The site on this Paenibacillus DUF2383 domain-containing protein posed a problem of mixed chemistry. Its helices and loops presented methionines, leucines and aromatic rings alongside glutamines, glutamates and lysines, so a binder had to cover nonpolar surface without stranding polar groups away from water. All structures and binding effects described here were computed, and none was measured.

Target sequence: MLVFMKANLEKYILFLHELKLESKDSRVRSRFKKVLVEHYQQFQEEMHELKEQHMLKNEDGSFVMRNRAMVPRDVHKLQHELQELLEEKVLIEATGERLPTLQGINQILQQCTLQLEGETADVYDELCEQFEQYTE

Starting nanobody (VHH) sequence: QWQLVESGGGLVQAGGSLRLSCTASGFTLRYYEMGWYRQTAGNEREWVAFIKTDGSTNYADSVKGRFTISRDNAKNTVYLQMNSLKPEDTAVYYCAAYFPLLNFASWGQGTPVTVSS

Modelled complex:
């Protein structure tokens, strides 16, 4: 079972998107990337709801702005709920038709020859830790 | 207790150095883009430096080559190394955490820096 924080979905999607892969492996990457994108879209909806619940609005419905930033009704409540949302887990089960896709991603990651540094190297390491259990 | 706490400010002679620290408590700093701002009496806060979640940095022209922003996510801390300080760098320095998806910023209380001639 894969376990991702919602806060990390975008960086994993971007990493997978940028991989240069032969056609067979590219289709495997795209199948898994679609799963992450669906969860990321749900996360974006939840973020929109958080904004609507916590940010002050003018009478015309626009957001109140101060120093080019939105103003929350209660900054501590917003930060608490934001932290909880960011750290919510997405669980991706490795059952049925999904297992071959996860095994394919593991193989792609193990065969990766990119020279990596900085945040991209950390993203690669995190993905490898999640997928290393899905051997053929 | 969600807060940003700045430290490392003080009085320093021109040409000297200071290292400012900003530690987050009650929230995880790595999710935020972090910045340093400074303010003198009667003026708006002026942007100094910014570091994104991917580690990329940007600086105001007035501090390029003299100031370095960095972050240590394991210590939940961001730093501003200030070298070759000038009297015009005298200000209260504020740490800010910016969350772009919400267009939301959280601010520290500030740490004063005085650069004497």
């Amino acid at each position: 079972m894969l376990v991702f924080m919602k806060a990390n979905l975008e960086k994993y999607i971007l990493f997978l998107h940028e991989l240069k892969l032969e056609s067979k492996d590219s289709r495997v990457r795209s199948r898994f990337k679609k799963v992450l994108v669906e969860h990321y879209q749900q996360f974006q909806e939840e973020m929109h709801e958080l904004k609507e619940q916590h940010m002050l609005k003018n009478e015309d419905g626009s957001f109140v702005m101060r120093n080019r930033a939105m103003v929350p009704r209660d900054v501590h409540k917003l930060q608490h709920e934001l932290q909880e949302l960011l750290e919510e887990k997405v669980l991706i089960e490795a059952t049925g038709e999904r297992l071959p896709t996860l095994q394919g991603i593991n193989q792609i990651l193990q065969q990766c020859t990119l020279q990596l540094e900085g945040e991209t190297a950390d993203v690669y390491d995190e993905l490898c830790e999640q997928f290393e259990q899905y051997t053929e | 207790q969600w807060q940003l706490v700045e430290s490392g400010g003080g009085l320093v002679q021109a040409g000297g150095s200071l290292r400012l620290s900003c530690t987050a408590s009650g929230f995880t700093l790595r999710y935020y883009e972090m910045g340093w701002y400074r303010q003198t009496a009667g003026n708006e806060r002026e942007w100094v430096a910014f570091i994104k979640t991917d580690g990329s940095t940007n600086y105001a022209d007035s501090v390029k080559g003299r100031f370095t922003i960095s972050r240590d996510n394991a210590k939940n801390t961001v730093y501003l190394q200030m070298n070759s300080l000038k009297p015009e760098d005298t200000a209260v320095y504020y740490c800010a955490a910016y969350f772009p998806l919400l267009n939301f910023a959280s601010w520290g209380q500030g740490t004063p820096v005085t650069v004497s001639s």

Residues were numbered sequentially along each chain, with no antibody scheme. In the starting model, the binder's CDR3 laid F99 and L102 against target M47 and L82, paired the backbone of N103 with that of target M70, and set F104 among target M55, P72, V75, L78 and Q79. In CDR1, T28 hydrogen-bonded to target Q83, and Y31 covered a patch around target A7.

Trial 1 introduced F99→Q and L102→I in CDR3, and the predicted binding outlook was positive. F99 had rested on target M47, L82 and L86, whereas glutamine only grazed M47 and L86. Isoleucine kept the leucine's contacts with target M47, K51 and L82 and added L78. Elsewhere, binder R30 gained a salt bridge to target E126, while binder Y32 and L101 reached target L86 and F43, respectively. The loops may have settled more favorably, though neither substitution could be credited alone. This variant became the current lead.

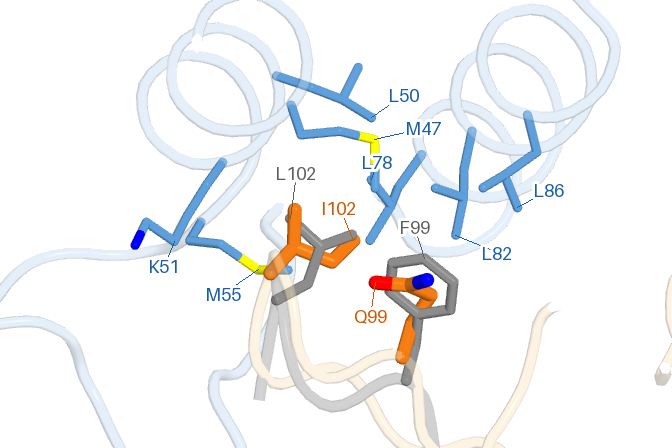
F99→Q and L102→I, with old side chains in gray, new ones in orange and target residues, including M47, L78, L82 and L86, in blue. Throughout, dashed lines are the polar contacts of just the one model drawn; the text counts only contacts that most of the models share.

In trial 2, the variant with T53→R in CDR2 and S106→H in CDR3 was predicted to perform on par with the current lead. Threonine had skimmed target E119, while arginine hydrogen-bonded to target N8 and the A7 backbone. Histidine turned a marginal contact with target Q79 into a hydrogen bond. Binder R30 lost its bridge to target E126, however, which may have offset these gains. Neither substitution was kept.

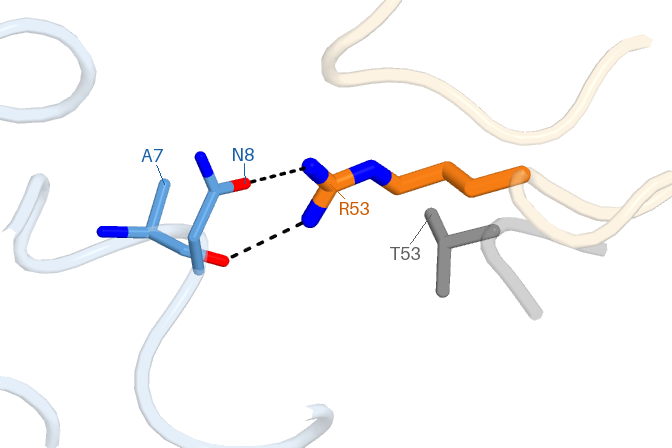
T53→R beside target A7 and N8.

What G55→H and L101→K did in trial 3 was leave predicted binding as it was. In CDR3, lysine preserved the leucine's contacts with target F43 and M47, presumably through its methylene chain, and added a salt bridge to target E10. The cost of desolvating the charges may have cancelled that benefit. In CDR2, glycine had brushed target E119, and histidine found no consistent partner. The current lead stood.

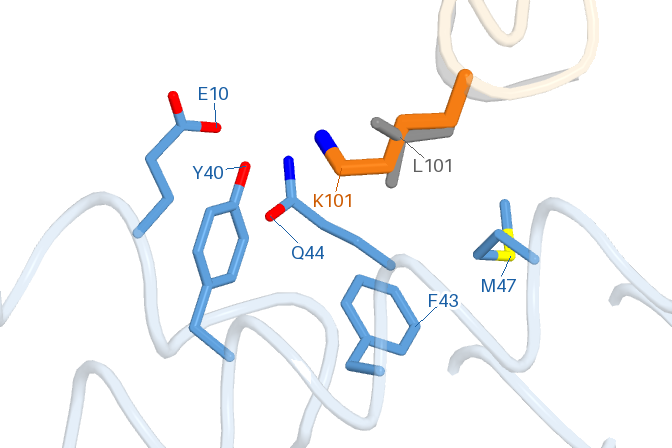
L101→K with target E10, F43 and M47.

For the trial 4 binder, carrying R30→N and I102→Y, modelled association was strongly disfavored relative to the current lead. No reliable placement emerged, so only the old contacts offered clues. Asparagine removed the charge that had paired with target E126, and tyrosine may have been too large for the space among target M47, K51, L78 and L82. Either could have been responsible, and both were dropped.

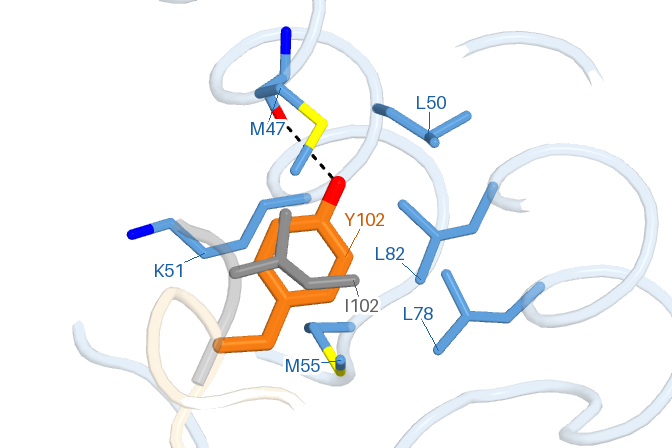
I102→Y with target M47, K51, L78 and L82.

Trial 5 combined F27→I in CDR1 with S106→Y, and the computed outlook was neutral. Before and after, binder position 27 only skirted target Q83, and position 106 did the same at target Q79. These side chains seemed too peripheral here to make a difference, and the pair was not retained.

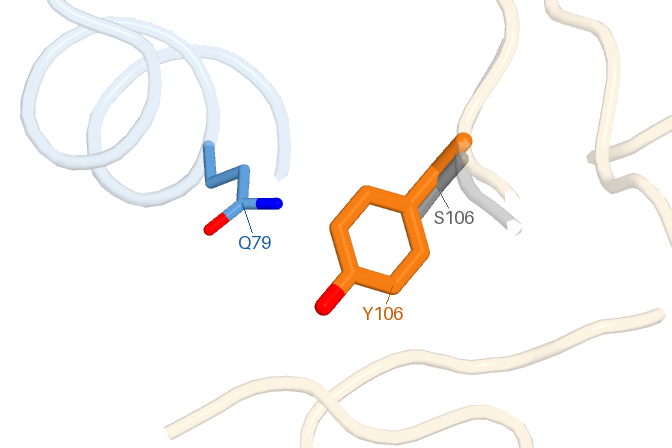
S106→Y near target Q79.

The F27→Y variant of trial 6 performed about as well as the current lead in the prediction. Where phenylalanine had grazed target Q83, tyrosine hydrogen-bonded to target Q79, and binder framework residue W2 met target H80. A bond at the rim may merely have replaced one to water. F27 stayed.

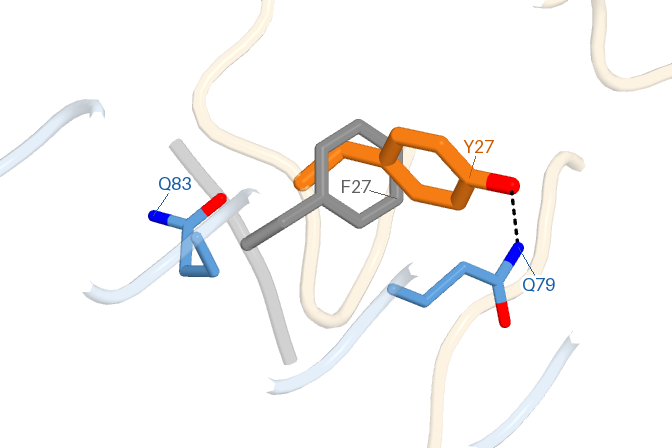
F27→Y with target Q79 and Q83.

In trial 7, I102→V essentially left expected binding unchanged. Shorter by one carbon, valine still lay against target M47, K51 and L82 but no longer reached L78, while binder Q99 settled onto target L86. The position evidently tolerated a slightly smaller branched hydrocarbon. The current lead kept isoleucine.

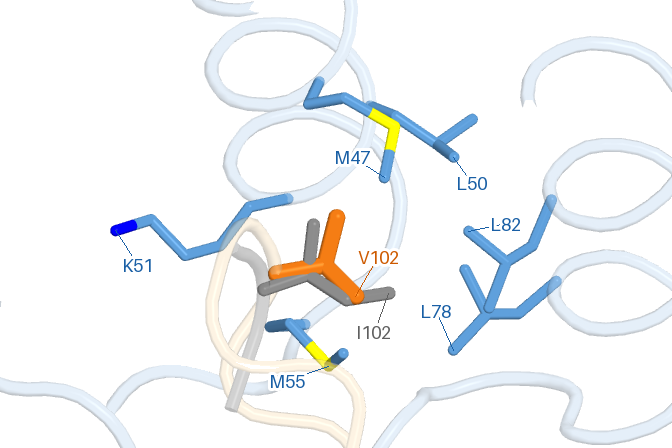
I102→V among target M47, K51, L78 and L82.

With F27→Y and I102→D in trial 8, predicted association was far less favorable than for the current lead. The complex could not be modelled with confidence. Since F27→Y alone had been neutral, suspicion fell on the aspartate, which would have put a short, strongly hydrated carboxylate where isoleucine had touched target M47, L78 and L82. Nearby target K51 apparently could not compensate. The variant was discarded.

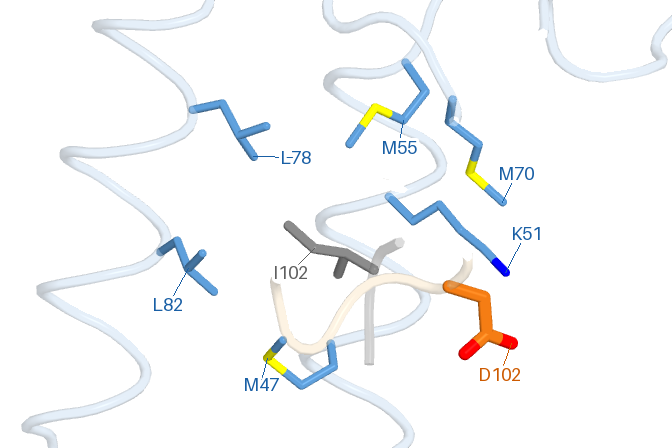
I102→D with target M47, K51, L78 and L82.

Trial 9 made L101→F and F104→L in CDR3, and the predicted outlook was negative. The new ring at 101 added target Y40 and L86 to the existing contacts with F43 and M47. Leucine at 104 held target P72 and L78 but gave up M55, V75 and Q79, and binder Y32 came off target L86. Reduced coverage at 104 plausibly outweighed the gain at 101, although the two were not separated. Neither was carried forward.

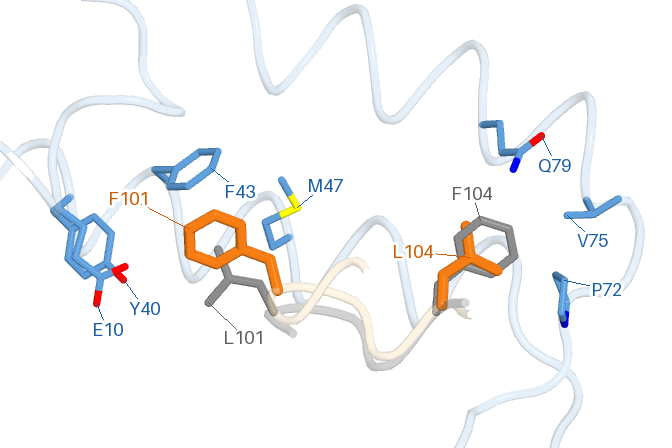
L101→F and F104→L with target Y40, F43, M47, P72, V75 and Q79.

In trial 10, the CDR1 variant Y31→N was predicted to perform better than the current lead. Tyrosine had spread across target M5, A7 and L86, whereas asparagine lay against A7 alone. The contacts did not explain the improvement, though a small polar side chain may have been easier to accommodate there. Y31→N joined F99→Q and L102→I in the current lead.

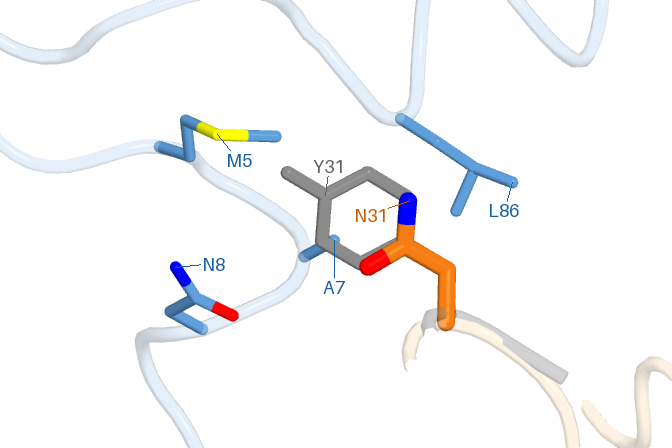
Y31→N beside target M5, A7, N8 and L86.

What R30→Y and D54→H did in trial 11 was reduce computed binding. In the current lead, R30 bridged target E119 and E126 despite lying near the positive charge of target K11. Tyrosine only brushed target M5 and N8. Position 54, in CDR2, was marginal with either residue, and binder N73 lost its hydrogen bond to target E119. Loss of the charge pairing seemed the likelier cause, and both substitutions were set aside.

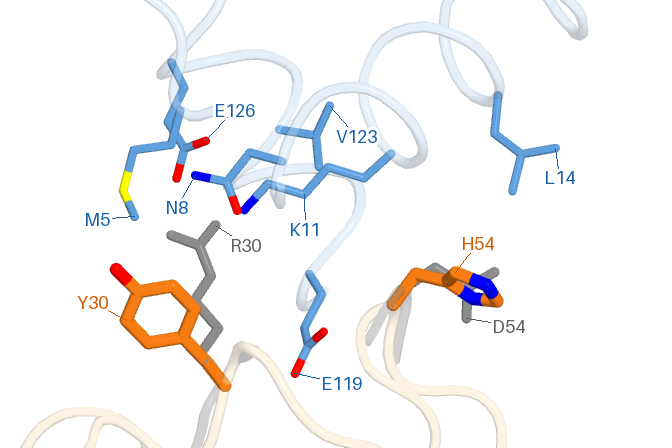
R30→Y and D54→H with target N8, K11, L14, E119 and E126.

For the binder carrying T28→V in trial 12, modelled association was disfavored relative to the current lead. This CDR1 threonine had only grazed target E87, and valine had no lasting contact. Other losses lay farther away, between binder N31 and target A7, binder R71 and target E119, and binder I102 and target L78. Exchanging a hydroxyl for a methyl may have altered how the loop, and thus the whole binder, was seated. T28 was retained.

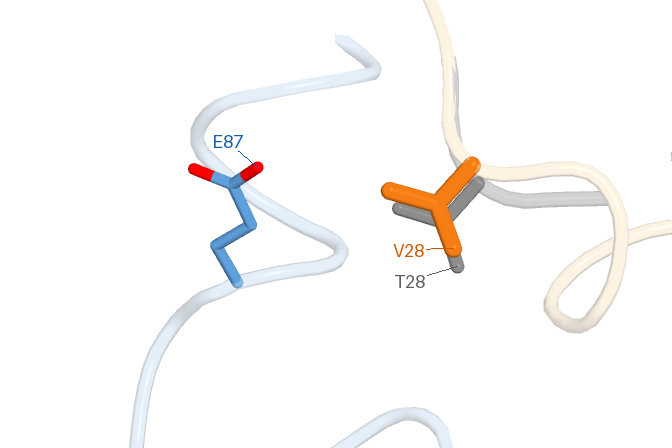
T28→V near target E87.

Trial 13 paired F104→Y with A105→L, and the expected effect on binding was neutral. Tyrosine kept most of the phenylalanine's surroundings, losing target V75 but hydrogen-bonding to target Q79. Leucine, like the alanine before it, stayed at the fringe of the target loop around A69, and binder I102 slipped off target L78. Gains and losses appeared to balance, and the current lead was unchanged.

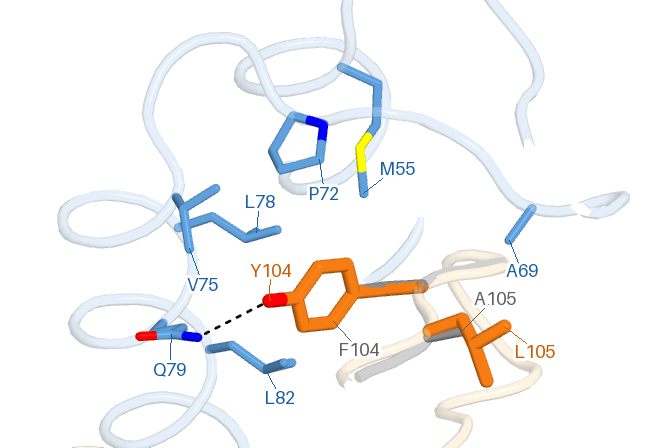
F104→Y and A105→L with target M55, A69, P72 and Q79.

The trial 14 variant, with T53→Y and Q99→W, was predicted to perform far worse than the current lead. Tyrosine leaned on target K11, which threonine had scarcely reached. Glutamine had by then been lying against target M47 and L82, while tryptophan spanned target A7, F43, M47 and L86. Binder Y32 and I102 lost target L82 and L78, respectively, suggesting that the added bulk had displaced neighboring side chains. Neither substitution was tested alone, and neither was kept.

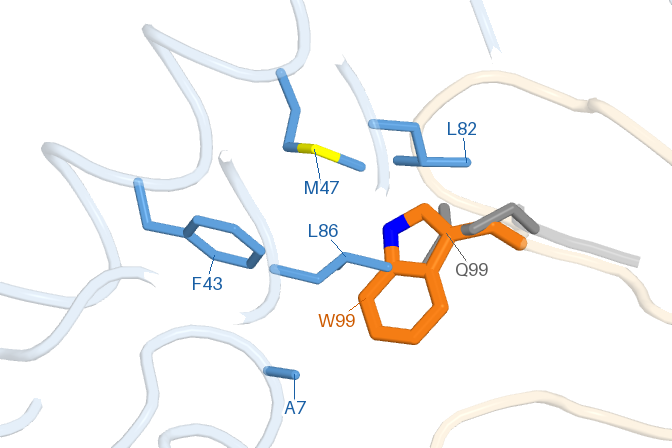
Q99→W among target A7, F43, M47, L82 and L86.

In trial 15, the effect of F104→Y with S106→Y was to boost predicted binding. Y104 again gave up target V75 and hydrogen-bonded to target Q79, with its ring against target M55, P72 and L78. Y106 lightly touched target Q79, where serine had lacked a stable contact. Binder I102 shifted from target L78 to L50, and binder Q99 left target L82. Each substitution had appeared earlier in a neutral pair, so the gain could not be assigned to either. Both entered the current lead.

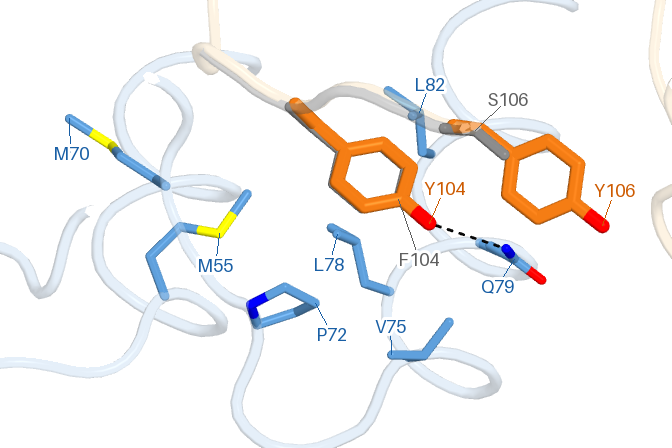
F104→Y and S106→Y with target M55, P72, L78 and Q79.

With R30→Q and Y104→V in trial 16, computed association was heavily disfavored relative to the current lead. Glutamine made no persistent contact where arginine had bridged target E119 and E126, and binder R71 also lost its bridge to target E119. Valine still touched target M55, P72 and L78 but lost Q79, hydrogen bond included. Weakening two separate parts of the interface at once probably explained the size of the drop. The variant was rejected.

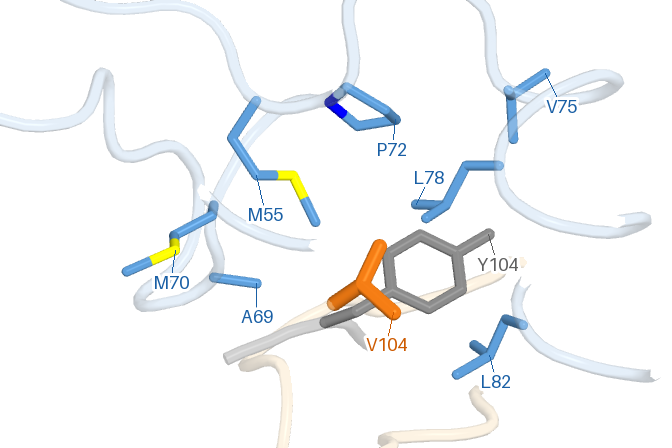
Y104→V with target M55, P72 and L78.

Trial 17 tested F27→H, and the predicted outlook was negative. Both rings merely skimmed target Q83, so direct contact did not account for the result. Elsewhere, binder Y32 left target L82 and binder R71 lost its bridge to target E119, although the backbone of binder R30 gained a hydrogen bond to target K11. The smaller, more polar ring may have supported CDR1 less well. F27 remained.

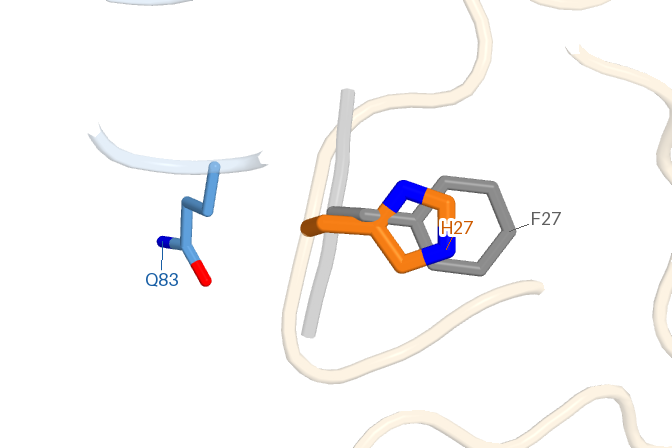
F27→H near target Q83.

In trial 18, the L101→E variant was modelled as performing on par with the current lead. Glutamate kept the contact with target M47 but lost F43. Meanwhile, binder T28 hydrogen-bonded to target E87, and binder Q99 and I102 regained target L82 and L78, respectively. Since lysine had also been tolerated, the tip of this side chain probably had access to water. The substitution was not adopted.

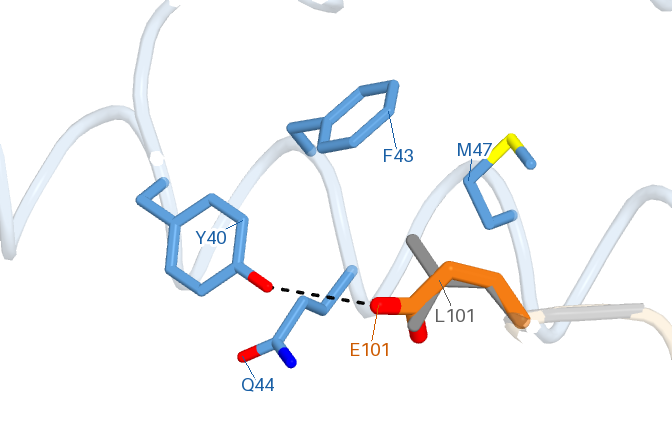
L101→E with target Y40, F43, Q44 and M47.

The best design overall came from trial 15 and carried Y31→N, F99→Q, L102→I, F104→Y and S106→Y. Its predicted binding was far better than that of the starting nanobody, and its interface was modelled with confidence.

Final sequence: QWQLVESGGGLVQAGGSLRLSCTASGFTLRNYEMGWYRQTAGNEREWVAFIKTDGSTNYADSVKGRFTISRDNAKNTVYLQMNSLKPEDTAVYYCAAYQPLINYAYWGQGTPVTVSS

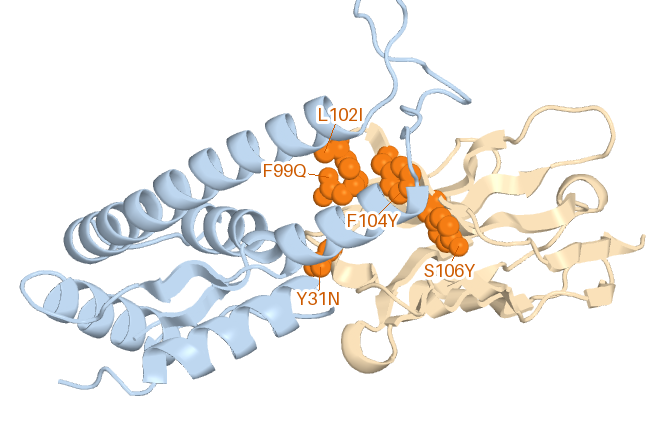
The whole final complex, with the target in pale blue, the binder in pale orange and the side chains that differ from the start as orange spheres.

Taken together, the predictions favored a CDR3 fitted closely to the target's nonpolar surface. Binder position 102 suited a branched aliphatic residue, isoleucine or valine, against target M47 and L82. Position 104 suited an aromatic ring near target M55, P72 and L78, with tyrosine able to bond to Q79, while the backbone of binder N103 paired with target M70. At the acidic patch formed by target E119 and E126, the favored designs kept arginine at binder position 30, supported by framework R71 and N73. They also carried modest polar side chains at 31 and 99, threonine at 28 and a largely hydrophobic residue at 27. Positions 101 and 106 accepted varied chemistry.

The predictions argued directly against histidine at binder position 27 and valine at 28. On the less certain evidence of paired substitutions, they also disfavored aspartate or tyrosine at 102, an aliphatic residue at 104, loss of the charge at 30, and bulky rings at 53 and 99 together. Extra hydrogen bonds or salt bridges at the rim often brought no predicted gain, so they were not worth disturbing the nonpolar fit or the existing charge pairs.